The target is a sulfate transporter from Geomonas, possibly just one domain of it.

Target sequence: MDELTIESWQDPAAPGALGMKLTGSVTIAQAAGLKDELVAALGKGKDLKLDVSQVSEIDLTGLQLLEATHRSATLAGKLFCLEIGGNRAYLDTVEAAGFRRHMGCKHDTKNTCIWVGGDY

Starting binder: GWRELSEREVRRLARRLGDVEVEEAIELDDGRVKAAYRDDDGEWRLATADSLDDISPEDSRSLDLLN

In silico complex, binder last:
């Protein structure tokens, strides 16, 4: 069915930072595999930047997975940031599902709430 | 691809998972089914099985990354 490609890298000059880029679909069909990759990334003891600029579709399960990742990173004292790149499909879904926030989440001690901002 | 399960199929799936509130449910082209649901504690779970008839609570895992 719809595919998801996951690319990961670690900047040698910034060993505490991991980048991950998603291309394609982030839905219930991909959620289990993506969760495993996100657990591995957070388990490396690193801050994580997740690029969703090339995500073509996302559903409620995908949004809940991003929320779970945000929550887990916050509780672990790690930074979890999204690069959205003006992705309309993503932004429209976040808005329609009611995930968009105008202020930080209650767990956002470093002003890194993934649901705040974006270019709506 | 995949297809969304019908309302009747979702009710049957919910019963098999313990009368849970199913939020999304699909059947893949190979016949496998996937369901995203909330358990009695309100925690999100993802279940995958070879078919609707094979799905049970043992096929599920928490969506929470810390567990």
């Amino acid at each position: 069915m719809d595919e998801l490609t996951i690319e990961s890298w670690q900047d040698p000059a910034a060993p505490g930072a991991l980048g991950m880029k998603l291309t394609g679909s982030v839905t219930i069909a991909q959620a289990a595999g993506l969760k495993d990759e996100l657990v591995a990334a957070l388990g490396k003891g690193k801050d994580l930047k997740l690029d969703v600029s090339q995500v073509s579709e996302i559903d409620l399960t995908g949004l809940q997975l991003l929320e779970a990742t945000h929550r887990s990173a916050t509780l672990a004292g790690k930074l979890f940031c999204l690069e959205i790149g003006g992705n309309r499909a993503y932004l429209d879904t976040v808005e329609a599902a009611g995930f968009r926030r105008h202020m930080g989440c209650k767990h956002d001690t470093k002003n890194t709430c993934i649901w705040v901002g974006g270019d709506y | 691809g995949w297809r969304e399960l019908s309302e009747r199929e979702v009710r049957r799936l919910a019963r098999r998972l313990g009368d849970v509130e199913v939020e999304e449910a699909i059947e893949l082209d190979d016949g496998r089914v996937k369901a995203a649901y909330r358990d009695d504690d309100g925690e999100w779970r993802l279940a995958t099985a070879d078919s609707l008839d094979d799905i049970s609570p043992e096929d599920s895992r928490s969506l929470d990354l810390l567990n």

All structures and binding changes here are computed predictions, not measurements.

We begin with two substitutions in the binder, isoleucine 26 to leucine and leucine 66 to phenylalanine. Ile26 lies against the target's Ile28 and Ala29, and Leu66 against its Ser72 and Leu75. When introduced, the pair has essentially no predicted effect on binding. Leu26 keeps the same partners, while Phe66 trades the target's Leu75 for Leu42, so hydrophobic contact seems simply to be exchanged. We keep the starting design as the parent sequence, the one each candidate is built from and compared with.

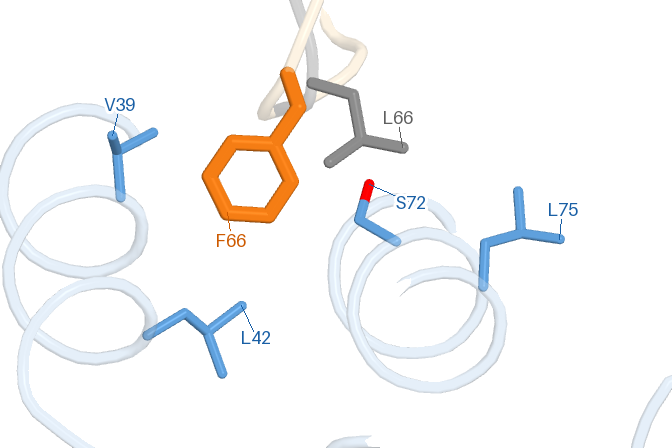
Leucine 66 to phenylalanine near the target's Val39, Leu42, Ser72 and Leu75, with the old side chain gray, the new one orange and target residues blue. Each close-up shows one of several predicted models, with close polar atoms joined by dashes; a bond that most other predictions lack is treated as absent in the text.

Next comes leucine 28 to tyrosine, on the binder's second strand, where the leucine has no consistent target contact. This variant is predicted to be a better binder than the parent sequence, and replaces it. Tyr28 only grazes the target's Ala29, but the binder's Trp2 now touches and hydrogen-bonds to the target's Asp2, so the benefit may be indirect.

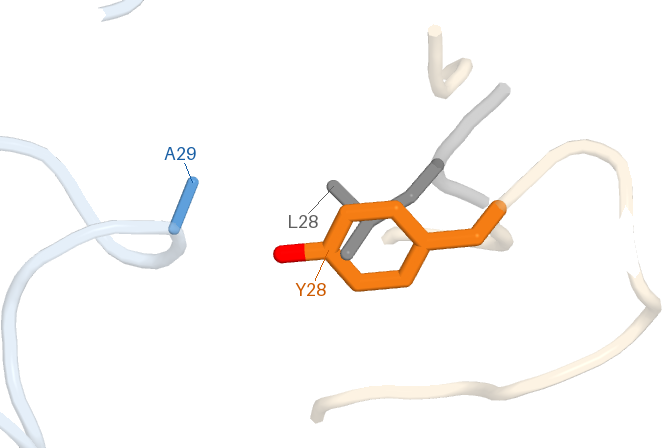
Leucine 28 to tyrosine, beside the target's Ala29.

Now take leucine 46 to phenylalanine with leucine 66 to isoleucine. Leu46, on the fourth strand, meets the target's Ala32, and Leu66, in the tail, its Ser72. When both are introduced, the modelled complex is far weaker, so we leave them behind. Both contacts survive, and Ile66 even adds the target's Leu75. The contacts do not explain the loss, and neither substitution can be singled out.

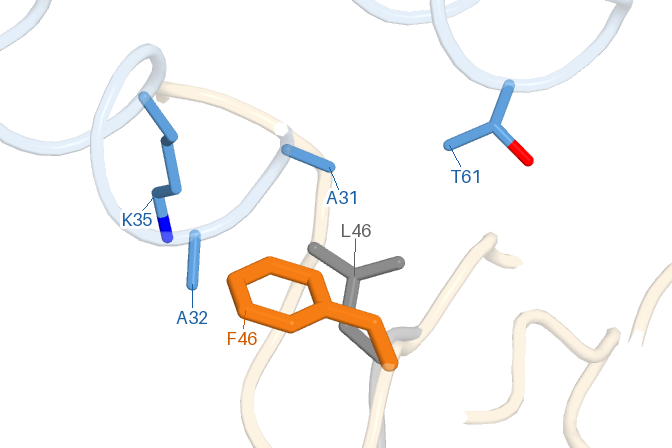
Leucine 46 to phenylalanine, with the target's Ala31, Ala32, Lys35 and Thr61.

This candidate combines glutamate 23 to tyrosine and glutamate 24 to arginine, on the second strand. Both glutamates touch the target's Leu60, and Glu24 hydrogen-bonds to its Thr61 while sitting near the negative Asp59. Together, the substitutions improve predicted binding and enter the parent sequence. Tyr23 rests on Asp59 and Leu60 and hydrogen-bonds to the Leu60 backbone, while Arg24 meets the target's Ile28 and forms a salt bridge with Asp59. Turning repulsion into attraction plausibly helps, though the tyrosine may contribute too.

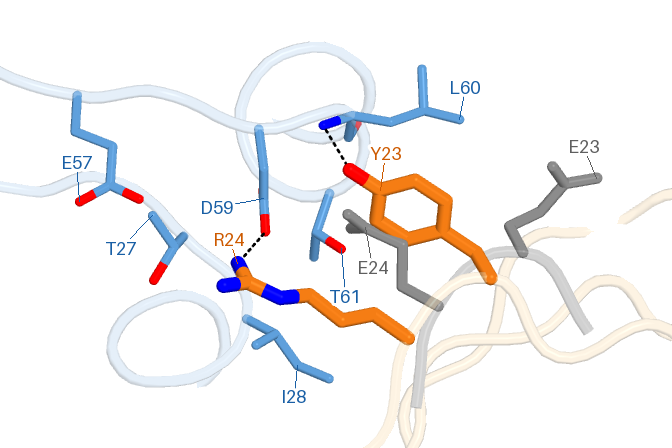
Glutamate 23 to tyrosine and glutamate 24 to arginine, near the target's Ile28, Asp59, Leu60 and Thr61.

On the fifth strand we have arginine 61 to tryptophan. The arginine forms a salt bridge with the target's Asp36, despite the nearby positive Lys35. The variant is expected to be a much worse binder than the parent sequence, and is dropped. Trp61 spreads over the target's Ala31, Ala32 and Lys35, but the salt bridge goes, as does the contact between the binder's Leu46 and Ala32. Added surface apparently cannot replace the charge pair.

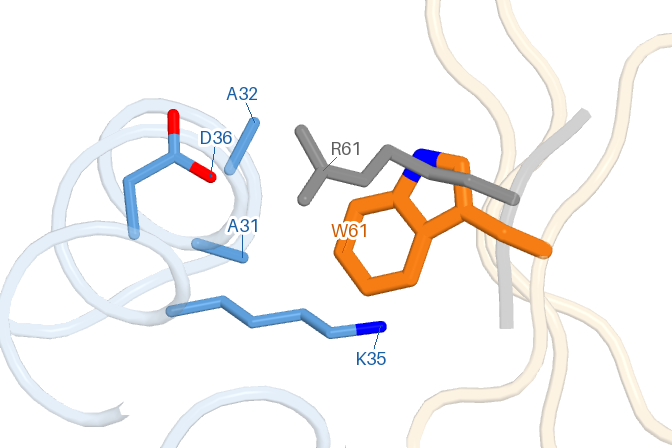
Arginine 61 to tryptophan, with the target's Ala31, Ala32, Lys35 and Asp36.

Consider lysine 34 to arginine with serine 62 to threonine. Lys34, on the third strand, touches the target's Ile28 and hydrogen-bonds to the backbone of its Ala29; Ser62 makes a backbone hydrogen bond with the target's Lys35. With these introduced, the predicted complex is weaker, and the parent sequence stands. Those interactions persist, and Arg34 also bonds to the Ile28 backbone. The binder's Asn67 loses its backbone bond to Lys35, but the cause of the decline is unclear.

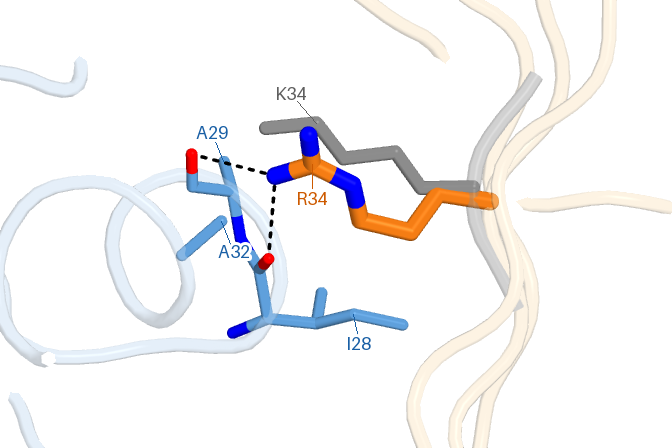
Lysine 34 to arginine, beside the target's Ile28, Ala29 and Ala32.

Another candidate pairs glycine 1 to serine with lysine 34 to serine. Gly1 just brushes the target's Met1, while Lys34 reaches its Ile28 and Ala29. The pair severely impairs predicted binding and is discarded. The binder adopts a different pose, with Ser1 making no lasting contact and Ser34 hydrogen-bonding to the target's Thr61. Lysine's reach may help position the binder, though this candidate does not isolate it.

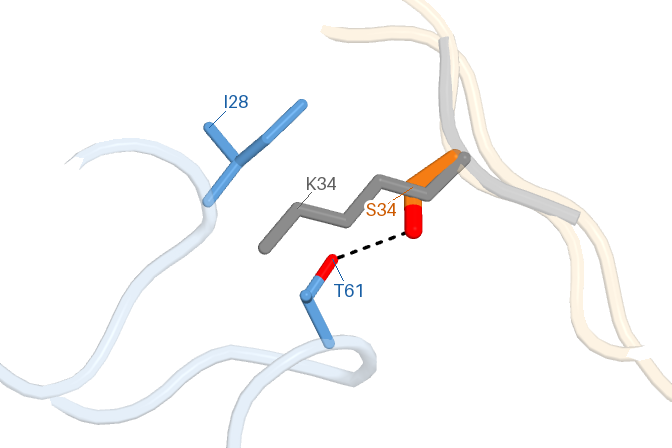
Lysine 34 to serine near the target's Ile28 and Thr61, with the old binder overlaid on the new pose.

We turn to arginine 24 to histidine with isoleucine 26 to valine. Both original residues touch the target's Ile28; Arg24 also pairs with its Asp59, and Ile26 meets its Ala29. This variant is modelled as a far worse binder, so we retain the parent sequence. His24 touches Asp59 and bonds to the target's Thr61 but makes no salt bridge, and Val26 no longer reaches Ala29. The binder's Trp2 and Lys34 lose hydrogen bonds too, suggesting that shorter side chains loosen this region.

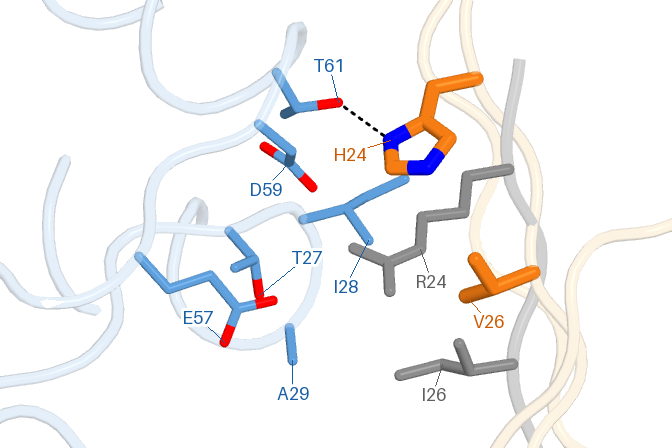
Arginine 24 to histidine and isoleucine 26 to valine, near the target's Ile28, Ala29, Asp59 and Thr61.

Then there is leucine 46 to lysine, where the leucine sits against the target's Ile28 and Ala32. When lysine is introduced, the predicted complex is much weaker, and we set it aside. No reliable binding arrangement emerges, so we cannot read new contacts. A charge is probably costly against this nonpolar surface.

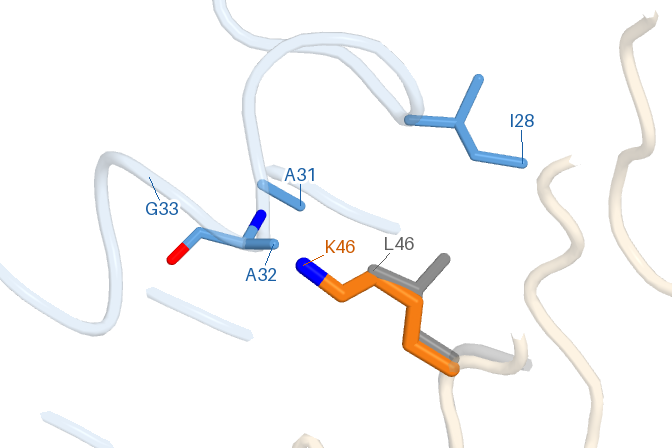
Leucine 46 to lysine near the target's Ile28, Ala31 and Ala32, with the variant overlaid on the earlier pose.

In the binder's tail we try leucine 65 to arginine. The leucine lies among the target's Leu38, Val39, Ala68 and Thr69. The substitution improves predicted binding and joins the parent sequence. Arg65 leaves that patch and makes a backbone hydrogen bond with the target's Lys35, while the binder's Asp64 and Asn67 lose theirs. The binder's Leu66 now occupies the patch, and Asp64 bonds to the target's Gln64. The gain may therefore come from a rearranged tail that still covers the hydrophobic surface.

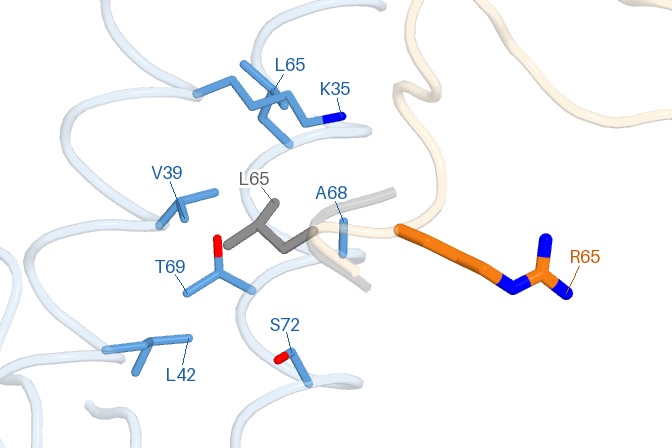
Leucine 65 to arginine, near the target's Lys35, Val39, Ala68 and Thr69.

Now we combine arginine 24 to glutamate with leucine 66 to phenylalanine. Arg24 pairs with the target's Asp59, and Leu66 covers its Leu38, Val39, Ala68, Thr69 and Ser72. This variant is predicted to be a much worse binder than the parent sequence, which stays. Phe66 touches more of the target and Glu24 recovers hydrogen bonds to Thr61, but like charges meet again at Asp59, and the binder's Tyr23 loses its bond to the target's Leu60. Repulsion is a likely cause, although phenylalanine, tolerated earlier, now has different surroundings.

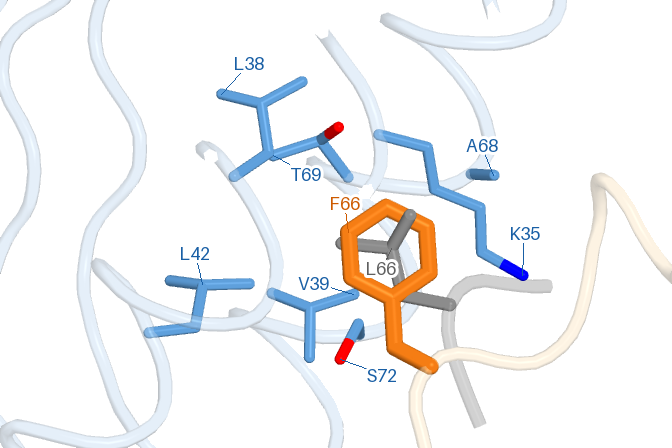
Leucine 66 to phenylalanine, among the target's Lys35, Leu38, Val39, Leu42, Ala68, Thr69 and Ser72.

Next is serine 62 to glutamine, at the fifth strand's backbone hydrogen bond with the target's Lys35. With glutamine introduced, the computed complex is far weaker, and we pass over it. The binder cannot be placed with any certainty. Perhaps this close approach to the target needs a small side chain.

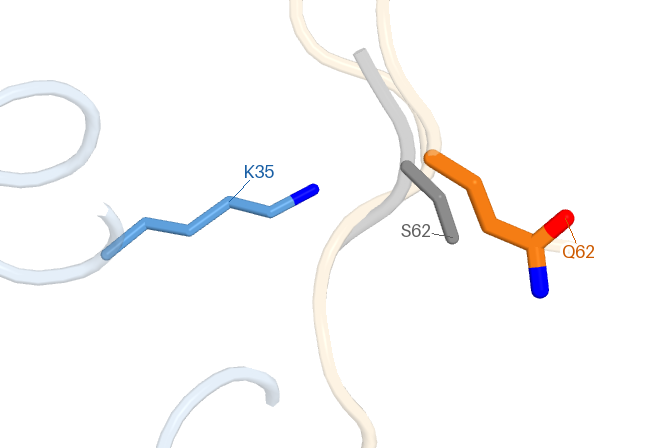
Serine 62 to glutamine beside the target's Lys35, with the variant overlaid on the earlier pose.

Arginine 24 to valine replaces the residue that touches the target's Ile28 and pairs with its Asp59. This substitution greatly impairs predicted binding and is not kept. The prediction yields no dependable arrangement of the complex. Here position 24 changes alone, which supports the inference that arginine's length and positive charge matter.

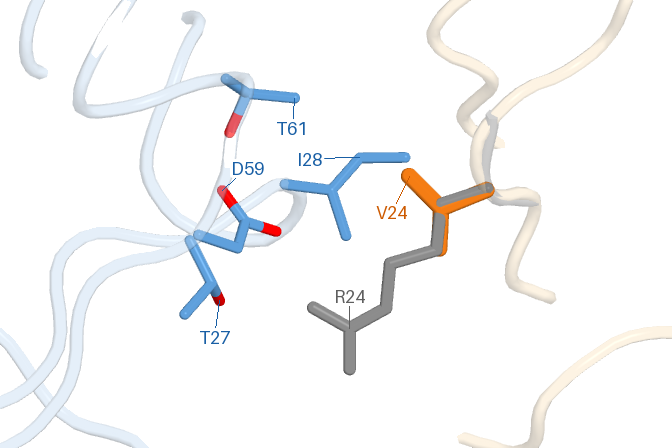
Arginine 24 to valine near the target's Ile28, Asp59 and Thr61, with the variant overlaid on the earlier pose.

On the first strand comes tryptophan 2 to arginine. The tryptophan touches the target's Asp2 and Ala29 and hydrogen-bonds to Asp2. This variant is expected to be about as good a binder as the parent sequence, which remains unchanged. Arg2 forms a salt bridge with Asp2 and still meets Ala29, so either long hydrogen-bond donor seems to serve.

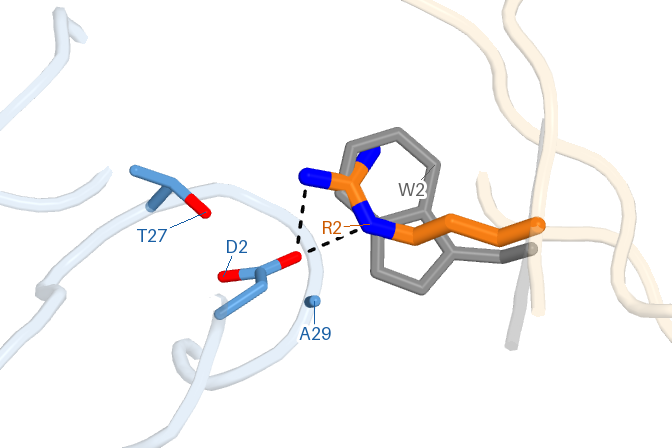
Tryptophan 2 to arginine, with the target's Asp2, Thr27 and Ala29.

Serine 62 to glutamate returns us to the backbone bond with the target's Lys35. When glutamate is introduced, the predicted complex is much weaker, so serine stays. The pose shifts, Glu62 finds no stable partner, and the binder's Trp2, Tyr23 and Asp64 lose contacts. No salt bridge to Lys35 appears; as with glutamine, the longer side chain may not suit the local geometry.

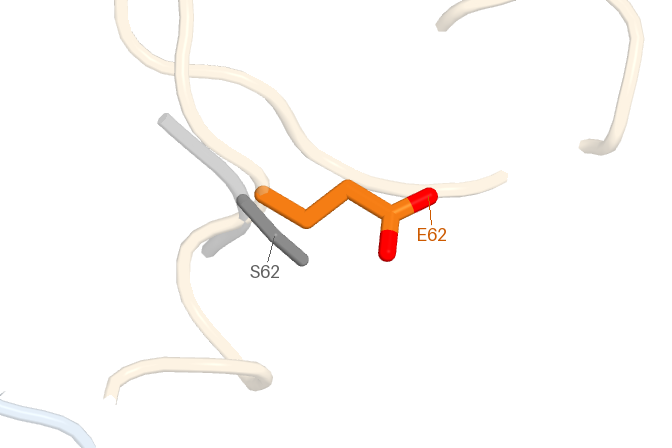
Serine 62 to glutamate, with the old binder overlaid on the new pose and no target residue near enough to draw.

Back in the tail, aspartate 64 to tryptophan replaces a residue that hydrogen-bonds to the target's Gln64. It impairs predicted binding and is left out. Trp64 leans on the target's Arg71 instead, which apparently does not make up for the lost polar contact.

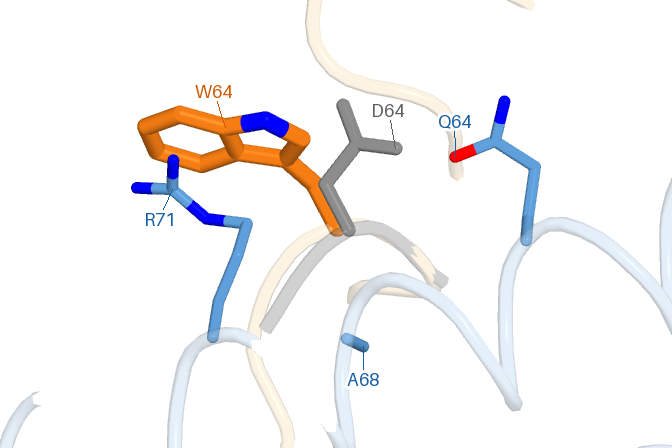
Aspartate 64 to tryptophan, with the target's Gln64, Ala68 and Arg71.

We also have alanine 25 to glycine with arginine 61 to asparagine. Ala25 lightly touches the target's Ile28, and Arg61 pairs with its Asp36. This variant is predicted to be a far worse binder than the parent sequence, and is not adopted. Gly25 makes no regular contact, Asn61 only skims the target's Lys35, and the binder's Arg65 loses its backbone bond there. The missing salt bridge echoes the tryptophan result, though glycine may also destabilize the second strand.

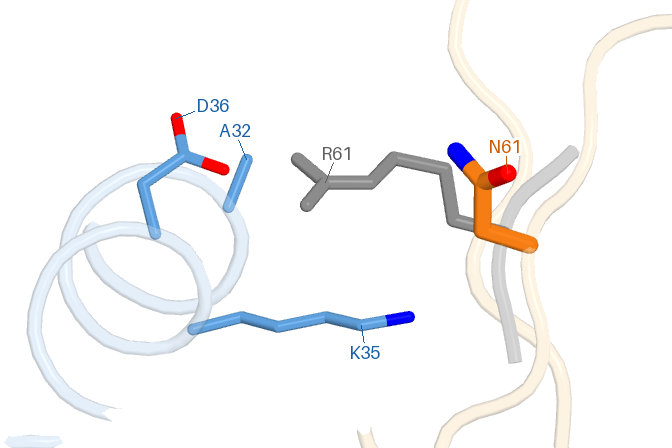
Arginine 61 to asparagine, with the target's Ala32, Lys35 and Asp36.

The best design overall carries glutamate 23 to tyrosine, glutamate 24 to arginine, leucine 28 to tyrosine and leucine 65 to arginine. It is predicted to bind far better than the start, with a confidently modelled interface.

Final binder: GWRELSEREVRRLARRLGDVEVYRAIEYDDGRVKAAYRDDDGEWRLATADSLDDISPEDSRSLDRLN

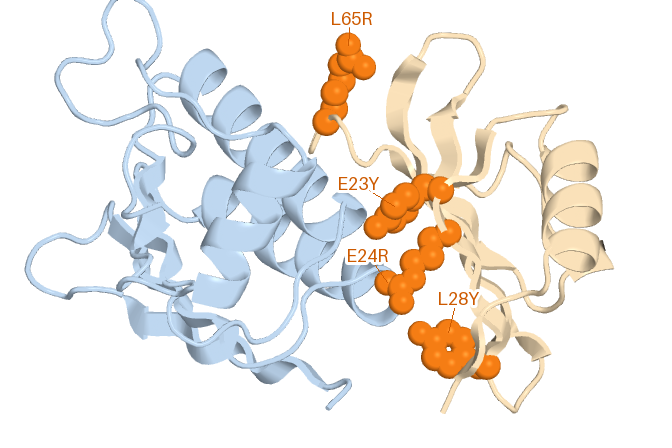
The final complex, with the target pale blue, the binder pale orange and side chains that differ from the start as orange spheres.

So what does this target want? The predictions favor arginines at binder positions 24 and 61, facing the target's Asp59 and Asp36. They favor hydrophobic cover for its helices: Ile26 and Leu46 over the stretch from Ile28 to Ala32, Tyr23 and Trp44 at Leu60, Leu63 at Thr61 and Leu65, and Leu66 on the patch around Val39 and Ala68.

Among the binder's polar contacts, they favor Lys34 reaching the target's Ala29 backbone, Asp64 meeting its Gln64, and a small Ser62 alongside Arg65 for backbone bonds with its Lys35. Binder position 2 accepts tryptophan or arginine, and Tyr28 seems to help indirectly. The predictions argue against a negative or short residue at binder position 24, lysine at 46, longer side chains at 62, and giving up a salt bridge or hydrogen bond merely for a larger contact surface.